# Tuning a minibinder against a fungal NADAR domain

The target, a NADAR domain-containing protein from Pezizomycotina: METSPIYFWGETGQEGYLSQWWARDPFTSSSPPVTFKTAEHYMMYGKALLFGDGDAARAVLRTDHPREVKALGRRVRGFNEALWKSHRERIVREGNLLKFRCAPELREKLLATGERELIEASPRDRVWGIGFSPEEAPSTDRRLWGLNLLGKVLMEVRAALREEQEMEREREDGNSRARAKRQRD

The starting 70-residue minibinder: DDDDDDDDSEFIETIKPLIEDGSLLKLSKSDARLFLRKFERFMEEVDDLSPSSRRILRRLRDQLERIINQ

Predicted starting complex, target first:
């Protein structure tokens, strides 16, 4: 029962499945069905749609590497910072919900983190991460930490998936009781 | 491979509350030195700051140096 925070950084690290750049488990939206290679693709596609930049949205979907997808997001036409700030967490949450729903092994890993705090220990990103590396973060005064928006979103996704799992178990328990009742005689 | 210059444009917005609420003045000398080093790395990578951004960064440096030099 480990309770210490999880400090994650990058798609190749120990907890790489938490990274927006994790590419091993593409996922697909449902209406319309669109396949995203990484959560970064979903994020930049959502950004392009938010600002009505159809060319950027199409470019994101045909671009493989998340670094280049991130660069496309920087060039989205019609960008408004206040509007982006009011929607970016929702968009990242939606993408991560799809990612973890579409990949049962990843969902199991995320749920196995229990209630541990999830912290993106990005050395430079103070918005999605905290601006401190995994080596620096445990000994650094938390008042210096950035916003950790990705960590917060992932903890929300974890909670939502846990609720879904509990609802599935309750449905199965109900079915088992119904079957047992029918066999009593 | 996932960090780049976009982080730099939002650095300033995350530090404004720290400066305004006095949180930085309560840091240990070692934490103040660590944060000053990160600030100096940011400054090495940044060109052409707005006047308001320069004021914020000057205030940050002043607060951290006050702690370090006590």
């Amino acid at each position: 029962m480990e309770t210490s925070p999880i400090y994650f950084w990058g798609e190749t690290g120990q907890e790489g499945y938490l990274s927006q750049w994790w590419a091993r488990d593409p996922f697909t939206s449902s209406s319309p069905p669109v396949t995203f290679k990484t959560a970064e693709h979903y994020m930049m596609y959502g950004k392009a749609l938010l600002f009505g930049d159809g060319d950027a949205a199409r470019a994101v979907l045909r671009t493989d590497h998340p670094r280049e997808v991130k660069a496309l997001g920087r060039r989205v036409r019609g960008f408004n910072e206040a509007l982006w700030k009011s929607h970016r967490e929702r968009i990242v949450r939606e993408g991560n919900l799809l990612k973890f729903r579409c990949a049962p092994e990843l969902r199991e890993k995320l749920l196995a983190t229990g209630e541990r705090e999830l912290i993106e220990a990005s050395p430079r990103d103070r918005v999605w991460g905290i601006g401190f590396s995994p080596e620096e973060a445990p000994s650094t005064d938390r008042r210096l930490w950035g916003l950790n928006l990705l960590g917060k979103v992932l903890m929300e996704v974890r909670a939502a998936l846990r609720e879904e799992q509990e609802m599935e178990r309750e449905r199965e328990d109900g079915n088992s009781r119904a079957r047992a009742k029918r066999q009593r005689d | 491979d996932d960090d780049d210059d976009d982080d730099d444009s939002e650095f300033i917005e995350t530090i404004k509350p720290l400066i305004e609420d006095g949180s930085l003045l309560k840091l240990s000398k070692s934490d103040a030195r660590l944060f000053l080093r990160k600030f100096e790395r940011f400054m090495e990578e940044v060109d052409d700051l707005s006047p308001s951004s320069r004021r914020i960064l000057r205030r940050l440096r002043d607060q951290l140096e006050r702690i370090i030099n006590q």

The site centered on target loops carrying Asp125, Arg126, Val127, Phe132 and Leu144, flanked by helical residues including Glu81, Trp84 and Arg88. The binder met it with an acidic N-terminal tail, its first two helices and their connecting loop. All structures and binding outcomes here were computed, and none was measured experimentally. Mutations always refer to the binder.

## 1. F11Q/E44A/D62R

This variant was a far better predicted binder than the start and became the running best. In helix 1, Phe11 had rested against target Arg126; glutamine kept that contact and hydrogen-bonded to the target's Asp125 and Arg126 backbone. Positions 44 and 62 made no lasting target contact, so a better polar match at 11 was the likeliest explanation, though it was not isolated.

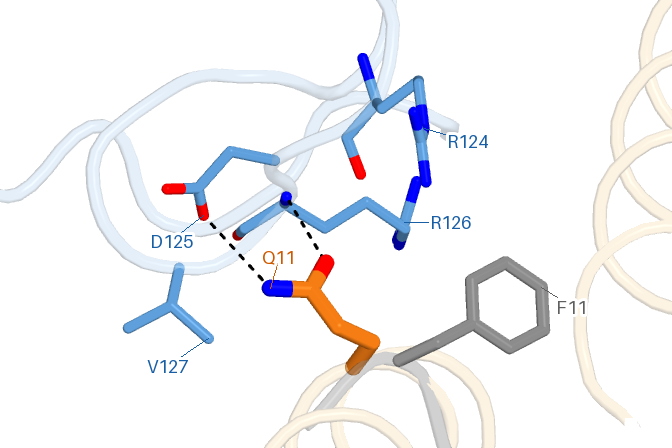
F11Q near Asp125 and Arg126, with the old side chain gray, the new one orange and target residues blue. Throughout, dashed lines are the polar contacts of just the one model drawn; only those that persist from model to model count as bonds in the text.

## 2. D3W/E10Q/T14E/F35I

Predicted affinity fell below the running best. The binder shifted, and Gln10 reduced a salt bridge with target Arg88 to a hydrogen bond. In helix 2, Phe35 had touched target Arg126, Phe132 and Leu144, whereas isoleucine reached only Leu144. A new salt bridge from Glu14 to target Arg126 apparently did not compensate.

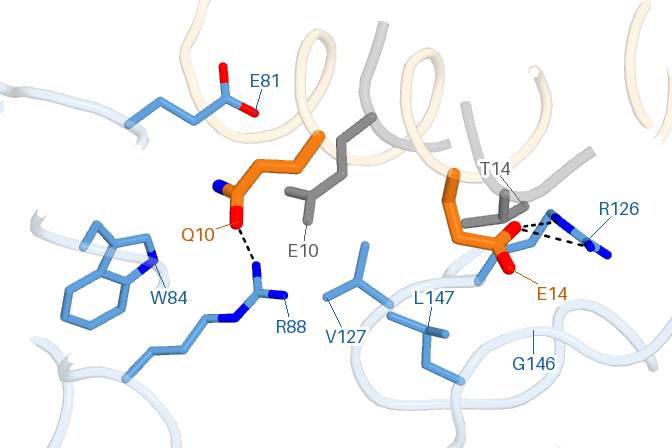
E10Q and T14E with target Glu81, Arg88, Arg126 and Leu147.

## 3. T14W/D31R/F35V

The calculation strongly disfavored this combination. The binder could not be placed reliably, so its new contacts were unknown. Thr14 had hydrogen-bonded to target Arg126 and nestled against target Leu147; tryptophan may have been too bulky there, and valine too small to replace Phe35.

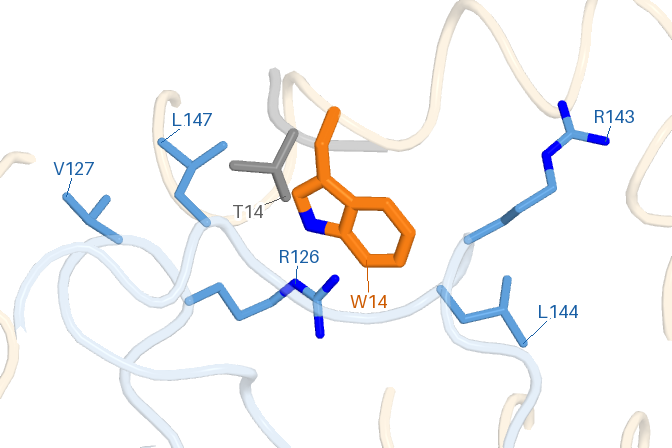
T14W with target Arg126, Val127 and Leu147.

## 4. D4E/Q11M/L27V/F35Q

The result was a poorer predicted binder. Met11 still lay against target Arg126 but lacked glutamine's hydrogen bonds, and Gln35 only grazed the patch that Phe35 had covered. Val27 preserved leucine's contacts with target Asp141 and Leu144, pointing to positions 11 and 35 as the probable causes.

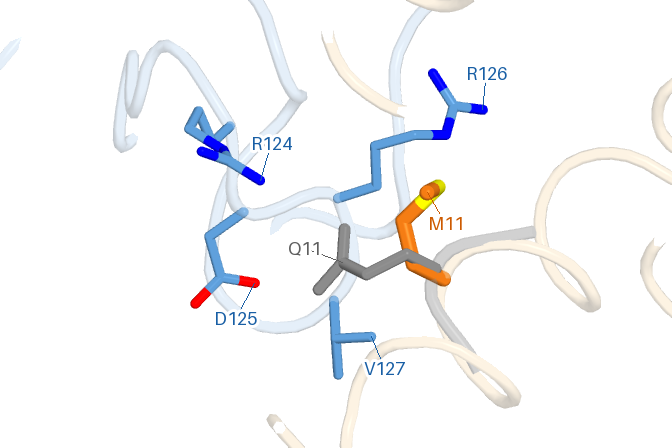
Q11M beside target Asp125 and Arg126.

## 5. E10T/L34V/K38A

These mutations were predicted to be harmful. Thr10 hydrogen-bonded to target Glu81 but gave up the salt bridge to target Arg88. In helix 2, Ala38 lost lysine's bonds to the target's Glu136 and Gly131 backbone. Val34 and Ala38 both still touched target Phe132, suggesting that the missing polar interactions mattered most.

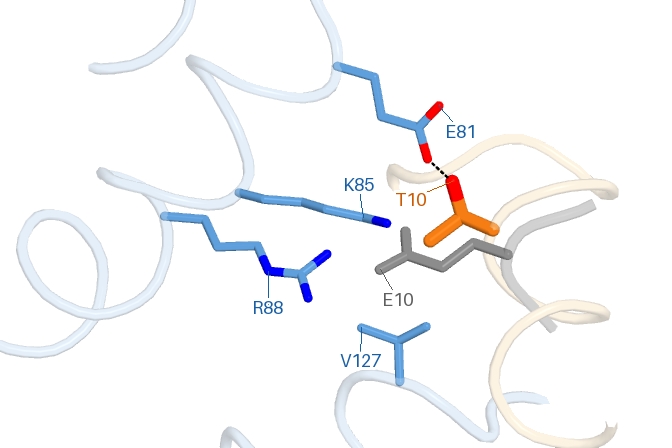
E10T among target Glu81, Lys85, Arg88 and Val127.

## 6. D3I/D4N/T14G/K38E

Predicted affinity fell sharply. No trustworthy arrangement of the complex emerged, leaving only the old contacts as clues. Glu38 would have put a negative charge where lysine had paired with target Glu136. Gly14 removed the side chain facing target Arg126 and may also have loosened helix 1.

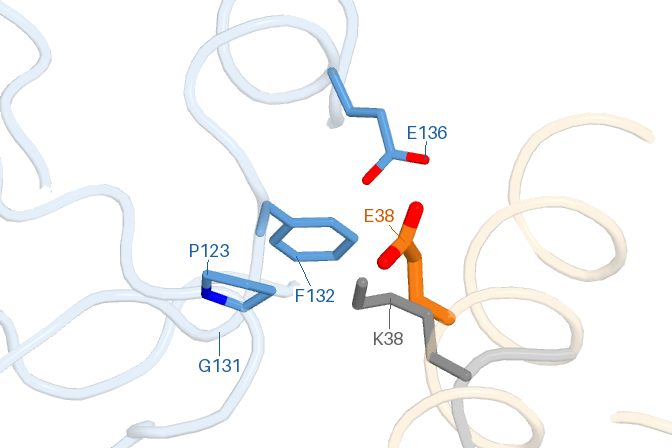
K38E with target Gly131, Phe132 and Glu136.

## 7. E10S/Q11I/F35M/R55D

This variant was disfavored by the calculation. The binder moved, with Ser10 losing the salt bridge to target Arg88 and Ile11 making no stable contact. Met35 kept only target Leu144 among the phenyl ring's former partners. New contacts, including a hydrogen bond from binder Ser9 to target Glu81, seemed insufficient.

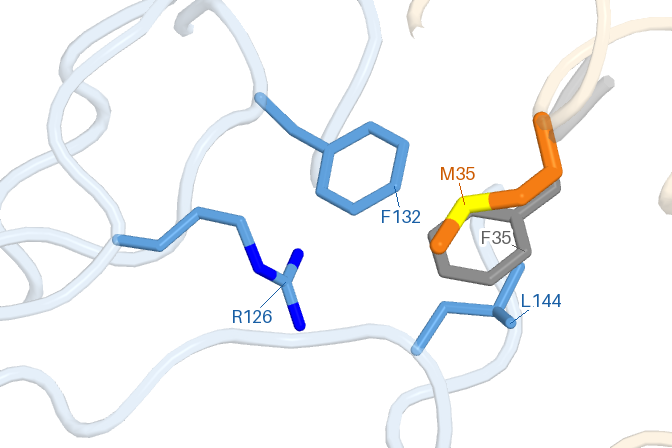
F35M with target Arg126, Phe132 and Leu144.

## 8. D4S/D6A/D7S/I19V

Predicted affinity rose, and these mutations joined F11Q/E44A/D62R in the running best. In the tail, Asp4 and Asp7 had lacked steady partners. Ser4 now hydrogen-bonded to target Asp125 and, through its backbone, target Arg74, while Ser7 bonded to target Glu81. Ala6 removed a negative charge near that glutamate and settled against target Val127, and the binder's unchanged Asp5 engaged target Trp84.

Thinning the tail's charge plausibly let it lie beside the target's acidic groups. Position 19 stayed out of the interface.

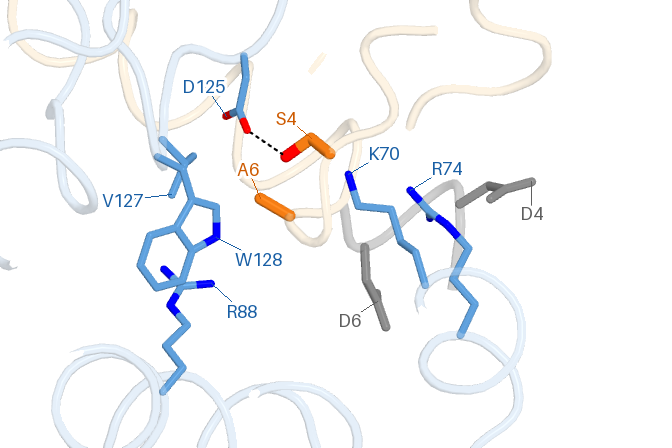
D4S and D6A near target Arg74, Asp125 and Val127, with the old binder laid onto the new pose.

## 9. A6P/S7K/E10Y/S23Q

Compared with the new running best, this was a far poorer predicted binder. The binder repositioned, residues 6, 7 and 10 all disengaged, and Asp5 lost its hold on target Lys47 and Trp84. Proline may have distorted the tail, while neutral tyrosine could not replace Glu10's salt bridge. Position 23 remained marginal.

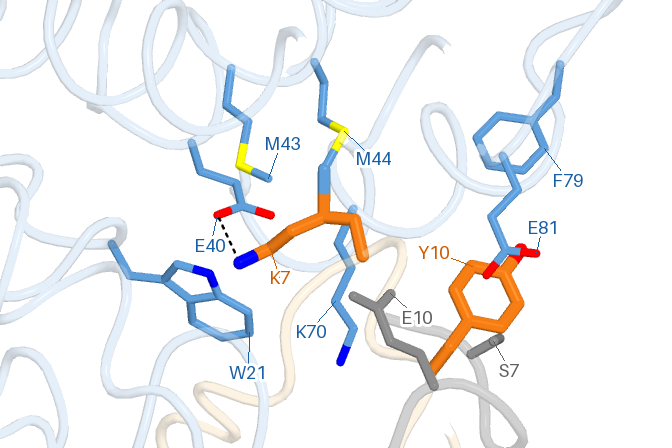
E10Y and S7K with target Trp21, Met43, Lys70 and Glu81.

## 10. A6W/L34H/K38Y

The calculation disfavored this set. His34 and Tyr38 found hydrogen bonds to the target backbone, but the salt bridge to target Glu136 disappeared. Trp6 merely brushed target Val127, where alanine had fitted, and binder Ser4 and Asp5 lost their respective bonds to target Asp125 and Lys47. Those losses apparently outweighed the gains.

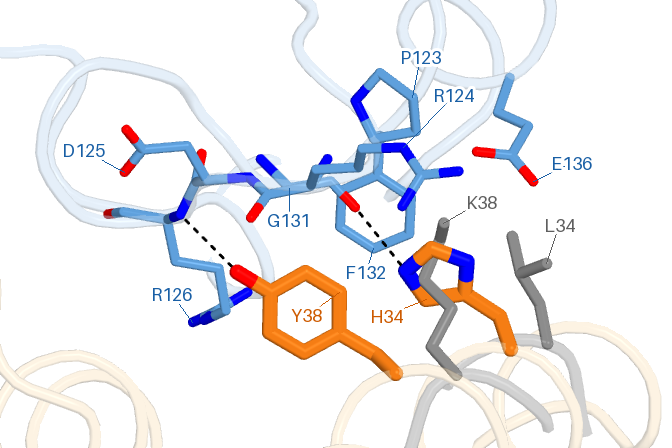
K38Y and L34H with target Arg124, Gly131, Phe132 and Glu136.

## 11. D5H/L18K/L34A/K38R

Together these lowered predicted affinity. Arg38 retained most of lysine's interactions, but Ala34 no longer reached target Phe132, and Lys18 traded nonpolar contact with target Leu144 for bonds to the target backbone. His5 left target Lys47 and Trp84 for partners including target Glu40. Binder Ser4, Ser7 and Gln11 also lost hydrogen bonds, suggesting a costly tail rearrangement.

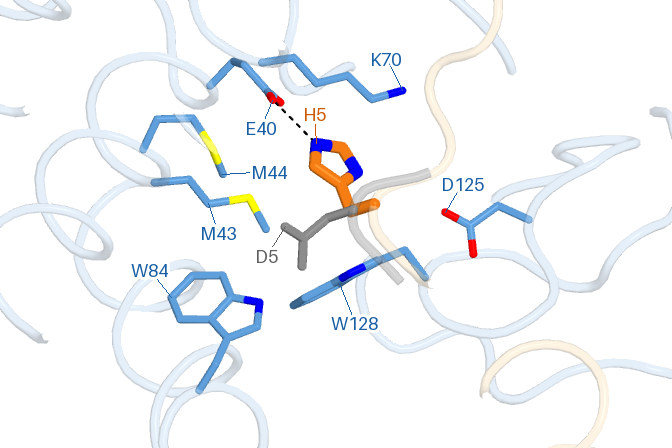
D5H among target Glu40, Met43, Lys70, Trp84 and Trp128.

## 12. T14D/L18D/F35M

This combination was predicted to be very harmful. The modelled complex was too uncertain to supply contacts. Thr14 and Leu18 had leaned on target Leu147 and Leu144, respectively, and short, charged aspartates probably suited those greasy surfaces poorly. Losing the Phe35 ring may have added to the cost.

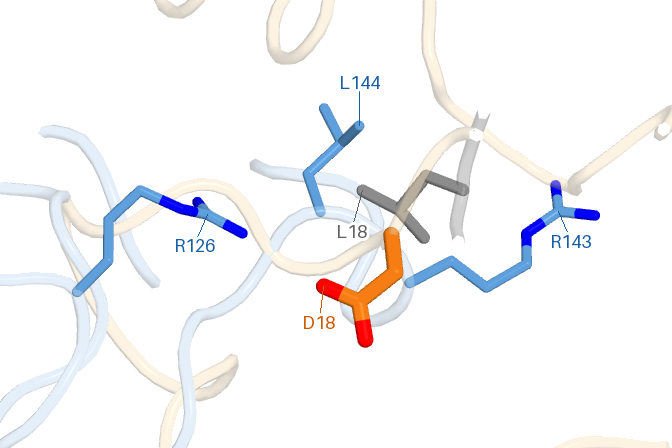
L18D near target Arg126, Arg143 and Leu144, with the variant laid onto the earlier design's pose.

## 13. L27G/D31L/F35H

A poorer predicted binder resulted. In the connecting loop, Gly27 lost leucine's contacts with target Asp141 and Leu144, while His35 touched only target Phe132. Leu31 removed a negative charge near target Asp141 and met target Leu144, a chemically reasonable exchange that did not rescue the variant.

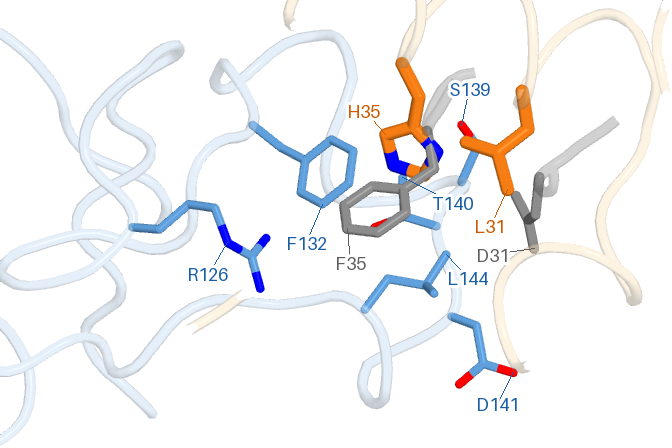
F35H and D31L with target Phe132, Asp141 and Leu144.

## 14. A6D/Q11I/T14S

Predicted affinity dropped steeply. Asp6 brought a negative charge near target Asp125, while Ile11 lost glutamine's bonds to that same loop. Ser14 kept the hydrogen bond to target Arg126 but lost threonine's packing, presumably for want of a methyl group. Binder Asp5 also let go of target Lys47 and Trp84.

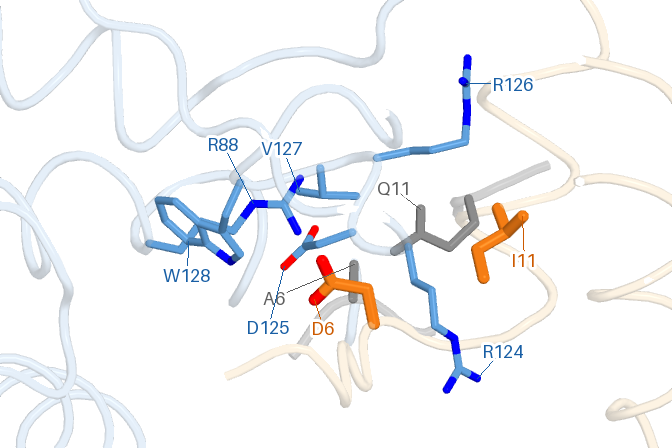
A6D and Q11I near target Asp125, Arg126 and Val127.

## 15. Q11K/I15W/L27M

These mutations were heavily disfavored by the calculation. Despite its complementary charge, Lys11 formed no salt bridge with target Asp125, and glutamine's hydrogen bonds vanished. Trp15 touched target Arg126 as isoleucine had, though its bulk may have disturbed neighbors: binder Phe35 lost contact with target Leu144. Met27 kept that leucine but lost target Asp141.

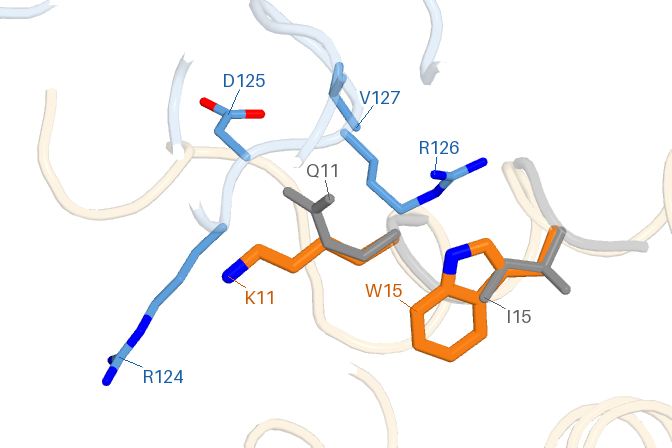
Q11K and I15W beside target Asp125, Arg126 and Val127.

## What this target wants from a binder

The best predicted binder overall was variant 8, carrying D4S/D6A/D7S/F11Q/I19V/E44A/D62R. It was strongly favored over the start, with a confidently modelled interface.

Its sequence: DDDSDASDSEQIETIKPLVEDGSLLKLSKSDARLFLRKFERFMAEVDDLSPSSRRILRRLRRQLERIINQ

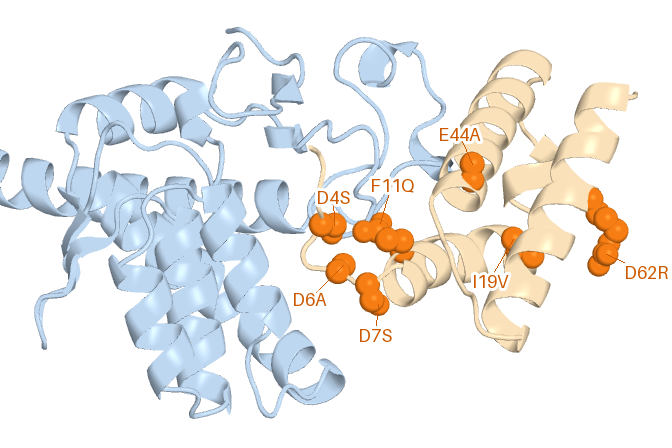
The final complex, with the target pale blue, the binder pale orange and side chains differing from the start as orange spheres.

Mutations always came in groups, so individual preferences remained inferences. In helix 1, the predictions favored an acidic Glu10 opposite target Arg88, a neutral Gln11 amide bonding to the target's Asp125 and Arg126 backbone, and a compact Thr14 offering both a hydroxyl and packing. In helix 2, they favored an aromatic Phe35 spanning target Arg126, Phe132 and Leu144, and a positive Lys38 reaching target Glu136. Binder leucines 18, 27 and 34 covered the nonpolar surface around them.

In the tail, the predictions favored small, uncharged residues at 4, 6 and 7, with Asp5 retained for target Lys47 and Trp84. They disfavored combinations that put bulk, proline or negative charge at 6, replaced Gln11 or Thr14, removed the phenyl ring at 35, or broke the salt bridges at 10 and 38, even when new hydrogen bonds appeared elsewhere.